# An antibody Fv against a scavenger receptor cysteine-rich protein

The starting design was an antibody Fv that sat on an acidic, loop-rich face of scavenger receptor cysteine-rich type 1 protein M130-like isoform X2, from Durocryptodira. Every structure and change in binding described here was computed, not measured.

Target: MKGHLSTLVLWLLLTIQDTAGADELRLADGGSPCAGRVEVKHQDQWGTVCDFDWDMEDAEVVCKQLGCGAAVSAPGWAHFGEGSGPTWLYEVDCGGDKSALWDCSHRGWGVTTCPHSVDTGVVCSVPAELPCLSKGQLLS

Starting design: VH: EVQLQQSGAELVRPGALVKLSCKASGFNFRKNSMHWVKQRPEQGLEWIGRIYPGDGDTIYDPKFQGKASITADTSSNTAYLQLSSLTSEDTAVYYCARTRTGPMRTFLDYWGQGTSVTVSS VL: DIQMTQSPASLSVSVGETVTITCRASENIGRYLAWYQQKQGKSPQLLVYAASLLADGVPSRFSGSGSGTQYSLKINSLQSEDFGNYYCQHGDYDSPWTFGGGTKLEIK

Here is the predicted structure of the unmutated complex.
Amino acid sequence: MKGHLSTLVLWLLLTIQDTAGADELRLADGGSPCAGRVEVKHQDQWGTVCDFDWDMEDAEVVCKQLGCGAAVSAPGWAHFGEGSGPTWLYEVDCGGDKSALWDCSHRGWGVTTCPHSVDTGVVCSVPAELPCLSKGQLLS
Amino acid sequence: EVQLQQSGAELVRPGALVKLSCKASGFNFRKNSMHWVKQRPEQGLEWIGRIYPGDGDTIYDPKFQGKASITADTSSNTAYLQLSSLTSEDTAVYYCARTRTGPMRTFLDYWGQGTSVTVSS
Amino acid sequence: DIQMTQSPASLSVSVGETVTITCRASENIGRYLAWYQQKQGKSPQLLVYAASLLADGVPSRFSGSGSGTQYSLKINSLQSEDFGNYYCQHGDYDSPWTFGGGTKLEIK
Repeated sequence: MKGHLSTLVLWLLLTIQDTAGADELRLADGGSPCAGRVEVKHQDQWGTVCDFDWDMEDAEVVCKQLGCGAAVSAPGWAHFGEGSGPTWLYEVDCGGDKSALWDCSHRGWGVTTCPHSVDTGVVCSVPAELPCLSKGQLLS
Repeated sequence: EVQLQQSGAELVRPGALVKLSCKASGFNFRKNSMHWVKQRPEQGLEWIGRIYPGDGDTIYDPKFQGKASITADTSSNTAYLQLSSLTSEDTAVYYCARTRTGPMRTFLDYWGQGTSVTVSS
Repeated sequence: DIQMTQSPASLSVSVGETVTITCRASENIGRYLAWYQQKQGKSPQLLVYAASLLADGVPSRFSGSGSGTQYSLKINSLQSEDFGNYYCQHGDYDSPWTFGGGTKLEIK
């Protein structure tokens, strides 16, 4: 009895820790899943990325990570509107082959005081393999 | 903290060549543009040019093409301004300054202390 | 090439007064306008970027405004440490940058 309960509790704690520790990436307020403000979930809280040192190489990693093709632009200055929560990353430098934004060089999680008026965004190309995403552009 | 430390004052003769240095610290030198600005005595600011140290790309004001050469060494985080064929018109204080890379970031947020160059016959 | 015309060239005023310095661009430059202060014997320092945003540590008595081709720097309740030279600047990534001619702010 005691060993069975301890094993169940340990299994539940491992499951909770795995779910709670996963970082996530999304694009908000851009009108499609492949354009918008860059938001990162870290420690179960969604936050933003500061546009300091933000460039097309960084945008390319975001677009690739989301399966959204190549980067088209890397706007800042809250082009897609100001987000909320912490500013998780700043001075991001992806200058190489990275598969995830948080694997790029940066100055640490949540250490900046960048205002949301300098939140980053991306515009990615739409993946060709999803024709129903372009219902208004089925002929294109 | 961001610092831009420039080399010391220069007293040089007409027709000579001088190379000024600007050592950077506290930021990613490879990814931020370095600019050079001239100020003659009692005069305004003149933009000379800039370099992007990551790829060595340069842009100059046309007025300084053939006069100025801007280089950078990413191993020492140092930008350089070389001035050739010096005349009395080159007597000035020369500043280095940084632009942080980012969308629509086109301003000089940190400046070095300036290097005085005096060209005397 | 974009040209920046700054006025006045000099201004003599008393502590406590309000000062406005203007900068005109030869074409629409949007928010690509910055202001610098240079105190006597010192390097220039950034005051305002993106036409209206204050740099860190700049007192709130300074403000930038304008759009299109017309821009202003305003100093409310002038302090003794505010005397010196002021420059506007335009730049973009792919072309030469331009400073205005400057404004010398002197004690009356």

Numbering runs sequentially along each chain, not by an antibody scheme. In CDR-H1, VH Asn28, Arg30 and Lys31 gathered around target Asp93. CDR-H3 lay along target Asp51 to Trp54 and reached target Trp77, which also met VL Tyr49, Ala50 and Leu53. Each trial altered the working design, the best one up to that point.

## Around target Trp77 and Asp93

The first trial put methionine in place of VH Arg105, which formed a salt bridge with target Asp51 and rested against target Phe52 and Trp77. The prediction: a worse binder. The variant could not be positioned reliably, but methionine offers length without charge, so the missing salt bridge was a likely cause.

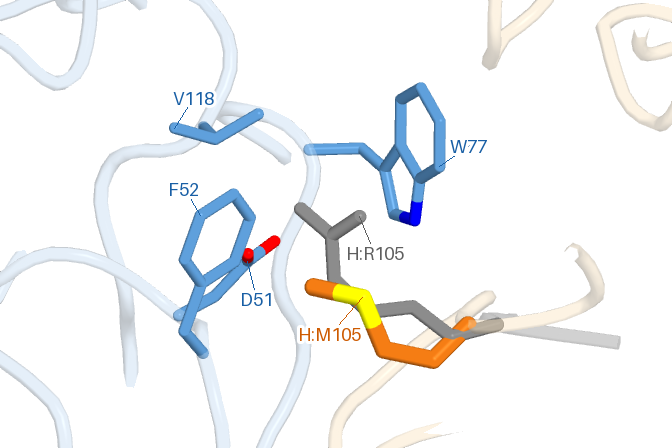
Methionine (orange) in place of VH Arg105 (gray), with target Asp51, Phe52, Trp77 and Val118 in blue. Dashes in these pictures mark polar contacts in a single prediction; a bond that most other predictions lack is treated as absent in the text.

Next came lysine in place of VH Asn28, which hydrogen-bonded to target Asp93. With lysine introduced, predicted binding stayed about level, and asparagine was retained. Lysine lay against target Asp93 and paired with its charge, but the pose moved and VH Arg30 lost its own bridge to that aspartate, suggesting an even trade.

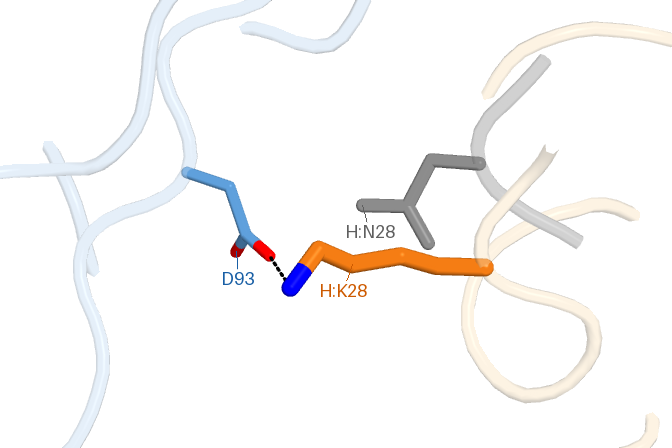
Lysine in place of VH Asn28, beside target Asp93.

Leucine was tried in place of VL Tyr49, a framework residue leaning on target Trp77. This was probably a worse binder, by the computation. No dependable pose emerged; perhaps leucine could not cover the indole as the broad aromatic ring had.

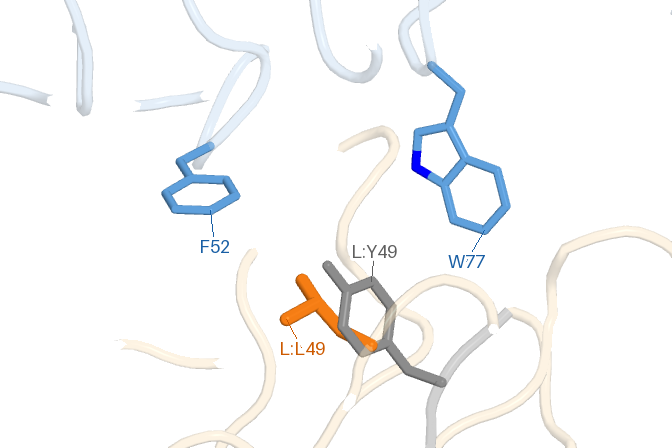
Leucine in place of VL Tyr49, with target Phe52 and Trp77.

Valine then went in place of VH Arg105, the partner of target Asp51, Phe52 and Trp77. The takeaway was that predicted binding deteriorated. The geometry was left uncertain, though a short, neutral side chain could hardly have reproduced arginine's pairing with a carboxylate.

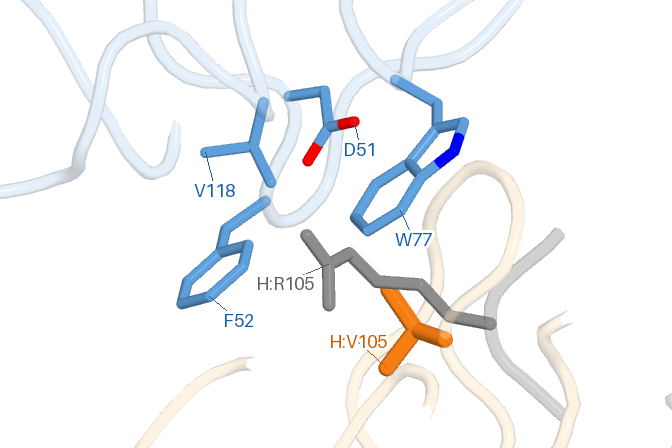
Valine in place of VH Arg105, with target Asp51, Phe52 and Trp77.

In CDR-L2, tyrosine went in place of VL Leu53, another neighbour of target Trp77. The modelled result: essentially no change in binding, so leucine stayed. Tyrosine touched the same tryptophan, and apparently either side chain supplied enough nonpolar surface.

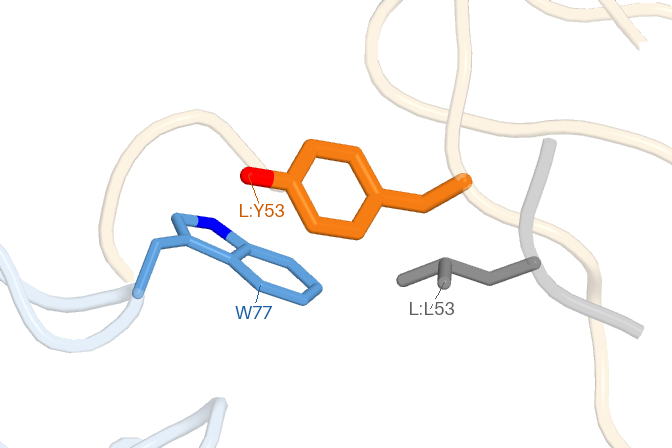
Tyrosine in place of VL Leu53, beside target Trp77.

The next trial put glycine in place of VH Pro103, which nestled against target Asp51, Trp54, Pro75 and Gly76 and hydrogen-bonded through its backbone to target Trp77. With glycine there, the model showed tighter binding, and this became the working design.

The backbone hydrogen bond survived the loss of the ring's packing. VH Arg30 gained a salt bridge to target Glu57 and VL Arg31 met target Trp77, while VH Met104 eased off that tryptophan and VH Lys31 off target Asp53. A more flexible loop may have let the interface settle more comfortably.

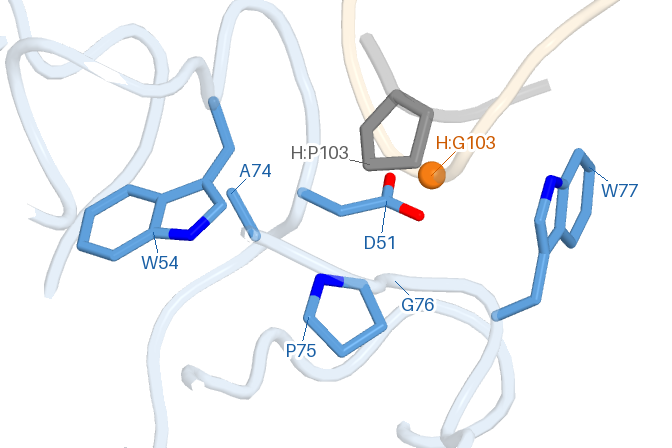
Glycine in place of VH Pro103, with target Asp51, Trp54 and Ala74 to Trp77.

## CDR-H1 and CDR-H2

Proline was put in place of VH Asn28, the hydrogen-bond partner of target Asp93. It was computed to be a far worse binder, with no trustworthy pose. Since lysine had been tolerated, the likely trouble was proline's constrained backbone or its inability to donate a hydrogen bond.

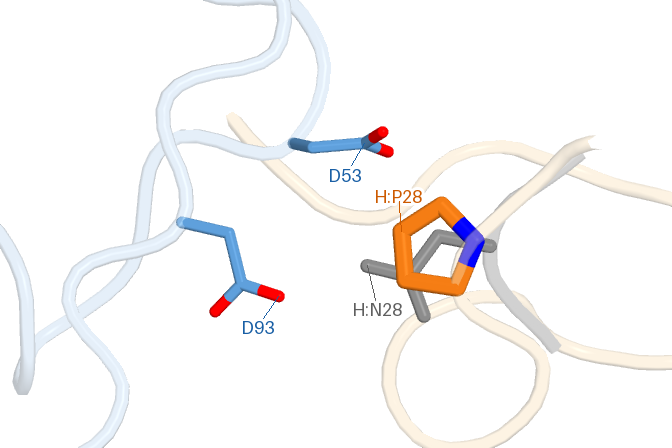
Proline in place of VH Asn28, with target Asp53 and Asp93.

Asparagine then went in place of VH Gly54, which had no consistent contact with the target. The upshot was that predicted binding improved, and the substitution was carried forward. The new amide hydrogen-bonded to Glu57 on a target helix, plausibly outweighing the loss of contact between VL Arg31 and target Trp77.

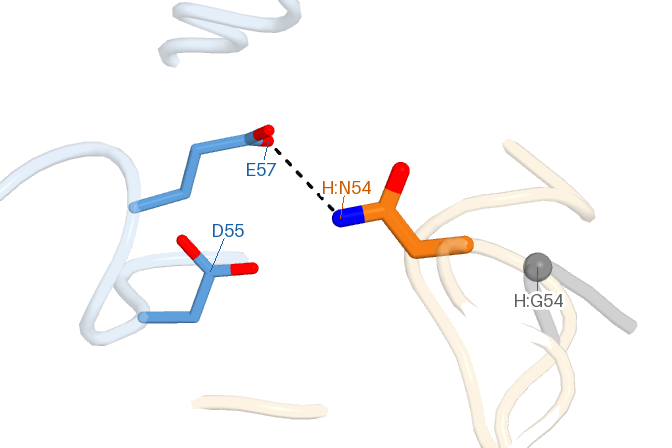
Asparagine in place of VH Gly54, with target Asp55 and Glu57.

## Along the target's Asp51 to Asp55 loop

In CDR-H3, glycine went in place of VH Met104, which by now only grazed target Trp77. The prediction: a far better binder, which became the working design. Glycine made no lasting target contact, so the contacts did not explain the gain. Shedding a bulky, little-used side chain may have relieved crowding or strain in the loop.

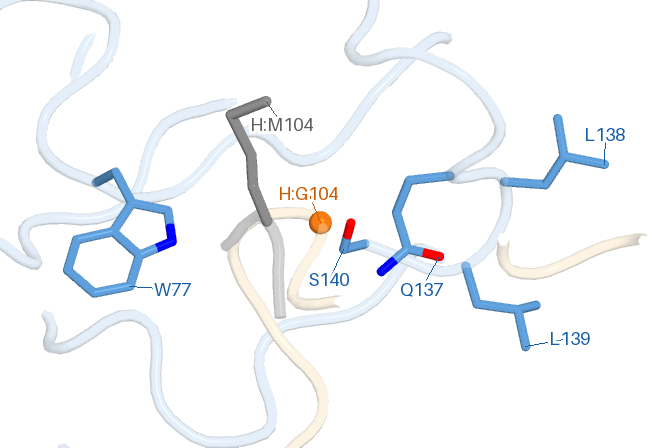
Glycine in place of VH Met104, with target Trp77 and Gln137 to Ser140.

Proline was then tried in place of VH Lys31. The lysine formed salt bridges with target Asp55 and Asp58, hydrogen-bonded to the backbone of target Asp53 and Val92, and lay against target Asp53 and Asp93. Introducing proline gave much looser predicted binding. The variant could not be placed with confidence, but proline lacks both the reach and the charge for this acidic pocket, and might also have distorted CDR-H1.

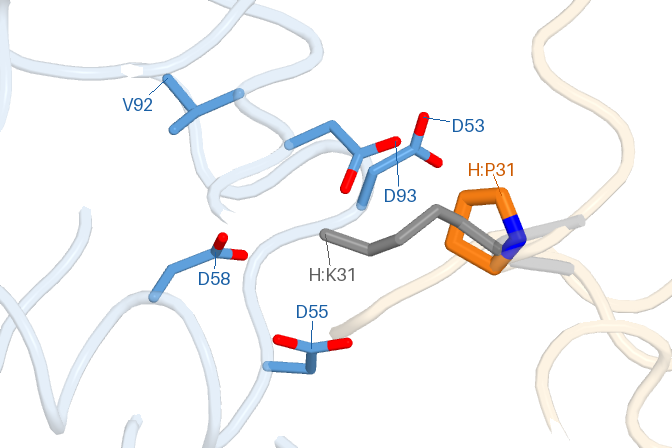
Proline in place of VH Lys31, laid onto the earlier design's pose, with target Asp53, Asp55, Asp58, Val92 and Asp93.

Methionine in place of VH Arg105 came up again in the updated working design, where arginine still engaged target Asp51, Phe52 and Trp77. The model marked it as probably a worse binder. Methionine found no stable partner, and in the shifted pose VH Gly103 and VL Tyr49 let go of target Trp77. New contacts from VH Lys31 and Asn54 to target Asp55 apparently did not compensate.

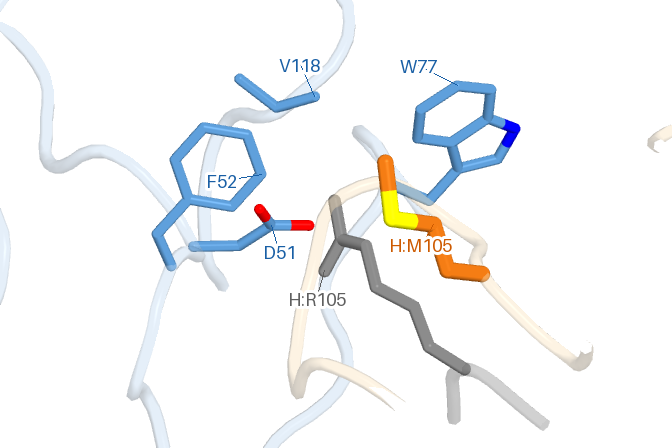
Methionine in place of VH Arg105, with target Asp51, Phe52, Trp77 and Val118.

Serine followed in place of VH Arg105, facing the same target residues. Here the takeaway was that predicted binding deteriorated sharply. Serine held nothing on the target, and the Fv moved. Among other rearrangements, VH Arg100 exchanged target Glu91 for Asp51, and VH Thr101 lost its backbone pairing with target Asp53. Taken with methionine and valine, this suggested that arginine's charge and reach together kept CDR-H3 in register.

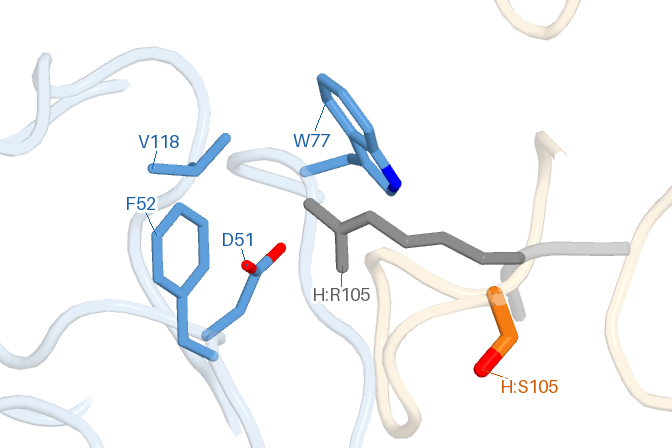
Serine in place of VH Arg105, with target Asp51, Phe52 and Trp77.

## The VL loops and CDR-H3

In CDR-L3, leucine went in place of VL Tyr93, which had no regular partner on the target. The computed result: about the same binding, and tyrosine was kept. Leucine was equally unengaged, as might be expected away from the main interface.

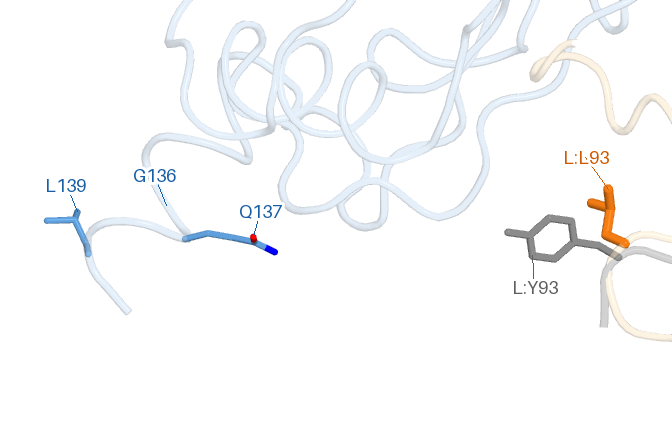
Leucine in place of VL Tyr93, with target Gly136, Gln137 and Leu139.

Tyrosine was put in place of VH Arg100, which rested on target Phe52 and formed salt bridges with target Asp53 and Glu91. With this substitution, the model showed far looser binding. The ring still met target Phe52, but the bridges disappeared and the pose shifted, implying that packing could not stand in for positive charge.

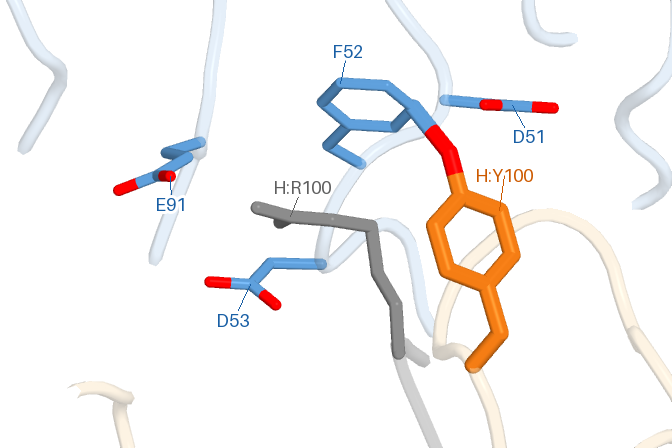
Tyrosine in place of VH Arg100, with target Asp51, Phe52, Asp53 and Glu91.

Histidine went in place of VH Gly102, which lightly brushed target Asp51 and Trp54. This was predicted to be a much worse binder. Histidine touched target Phe52, Trp77 and Val118 and hydrogen-bonded to the tryptophan. However, the Fv moved, separating VH Arg105 from target Asp51 and VL Tyr49 from target Trp77. Making room for the ring probably cost more than its contacts returned.

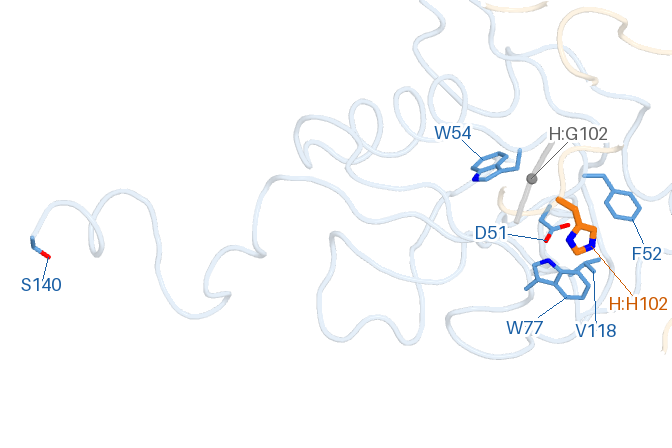
Histidine in place of VH Gly102, with target Asp51, Phe52, Trp54, Trp77 and Val118.

In CDR-L1, arginine went in place of VL Tyr32, which made no sustained target contact. The upshot was that predicted binding deteriorated greatly. Arginine made none either, so the contacts gave no explanation. The tyrosine may have supported neighbouring loops within the Fv.

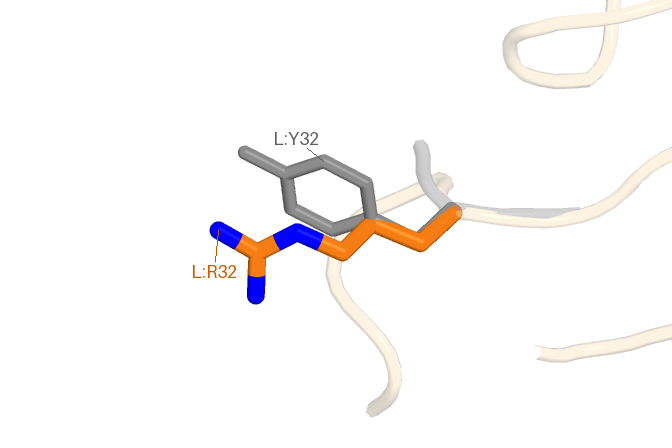
Arginine in place of VL Tyr32, with the earlier binder laid onto the new pose and no target residue near enough to draw.

## The whole interface

The best design carried asparagine in place of VH Gly54 and glycine in place of both VH Pro103 and Met104. It was predicted to bind far better than the starting design, and its interface was modelled with confidence.

Final design: VH: EVQLQQSGAELVRPGALVKLSCKASGFNFRKNSMHWVKQRPEQGLEWIGRIYPNDGDTIYDPKFQGKASITADTSSNTAYLQLSSLTSEDTAVYYCARTRTGGGRTFLDYWGQGTSVTVSS VL: DIQMTQSPASLSVSVGETVTITCRASENIGRYLAWYQQKQGKSPQLLVYAASLLADGVPSRFSGSGSGTQYSLKINSLQSEDFGNYYCQHGDYDSPWTFGGGTKLEIK

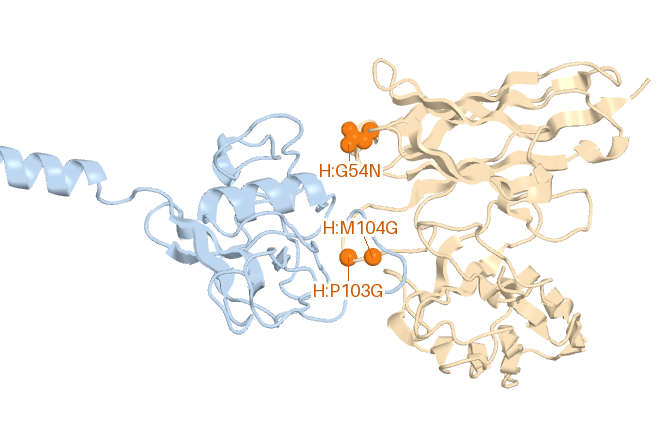
The final complex, with the target in pale blue, the binder in pale orange and the substitutions at VH 54, 103 and 104 as orange spheres.

The predictions favored long, positively charged side chains facing the target's carboxylates: VH Lys31 at target Asp55 and Asp58, VH Arg100 at target Asp53 and Glu91, and VH Arg105 at target Asp51, with the arginines also lying against target Phe52. Around these, they favored hydrogen-bond donors, with asparagine or lysine at VH 28 for target Asp93 and asparagine at VH 54 for target Glu57. Target Trp77 was better served by an aromatic ring at VL 49, while VL 53 accepted leucine or tyrosine.

At the tip of CDR-H3, they favored glycines from VH 102 to 104, with the backbone of VH Thr101 and Gly103 hydrogen-bonding to target Asp53 and Trp77, respectively. They argued against neutralizing the charged anchors, proline at VH 28 or 31, arginine at VL 32, and bulk at the CDR-H3 tip, even when that bulk brought new contacts.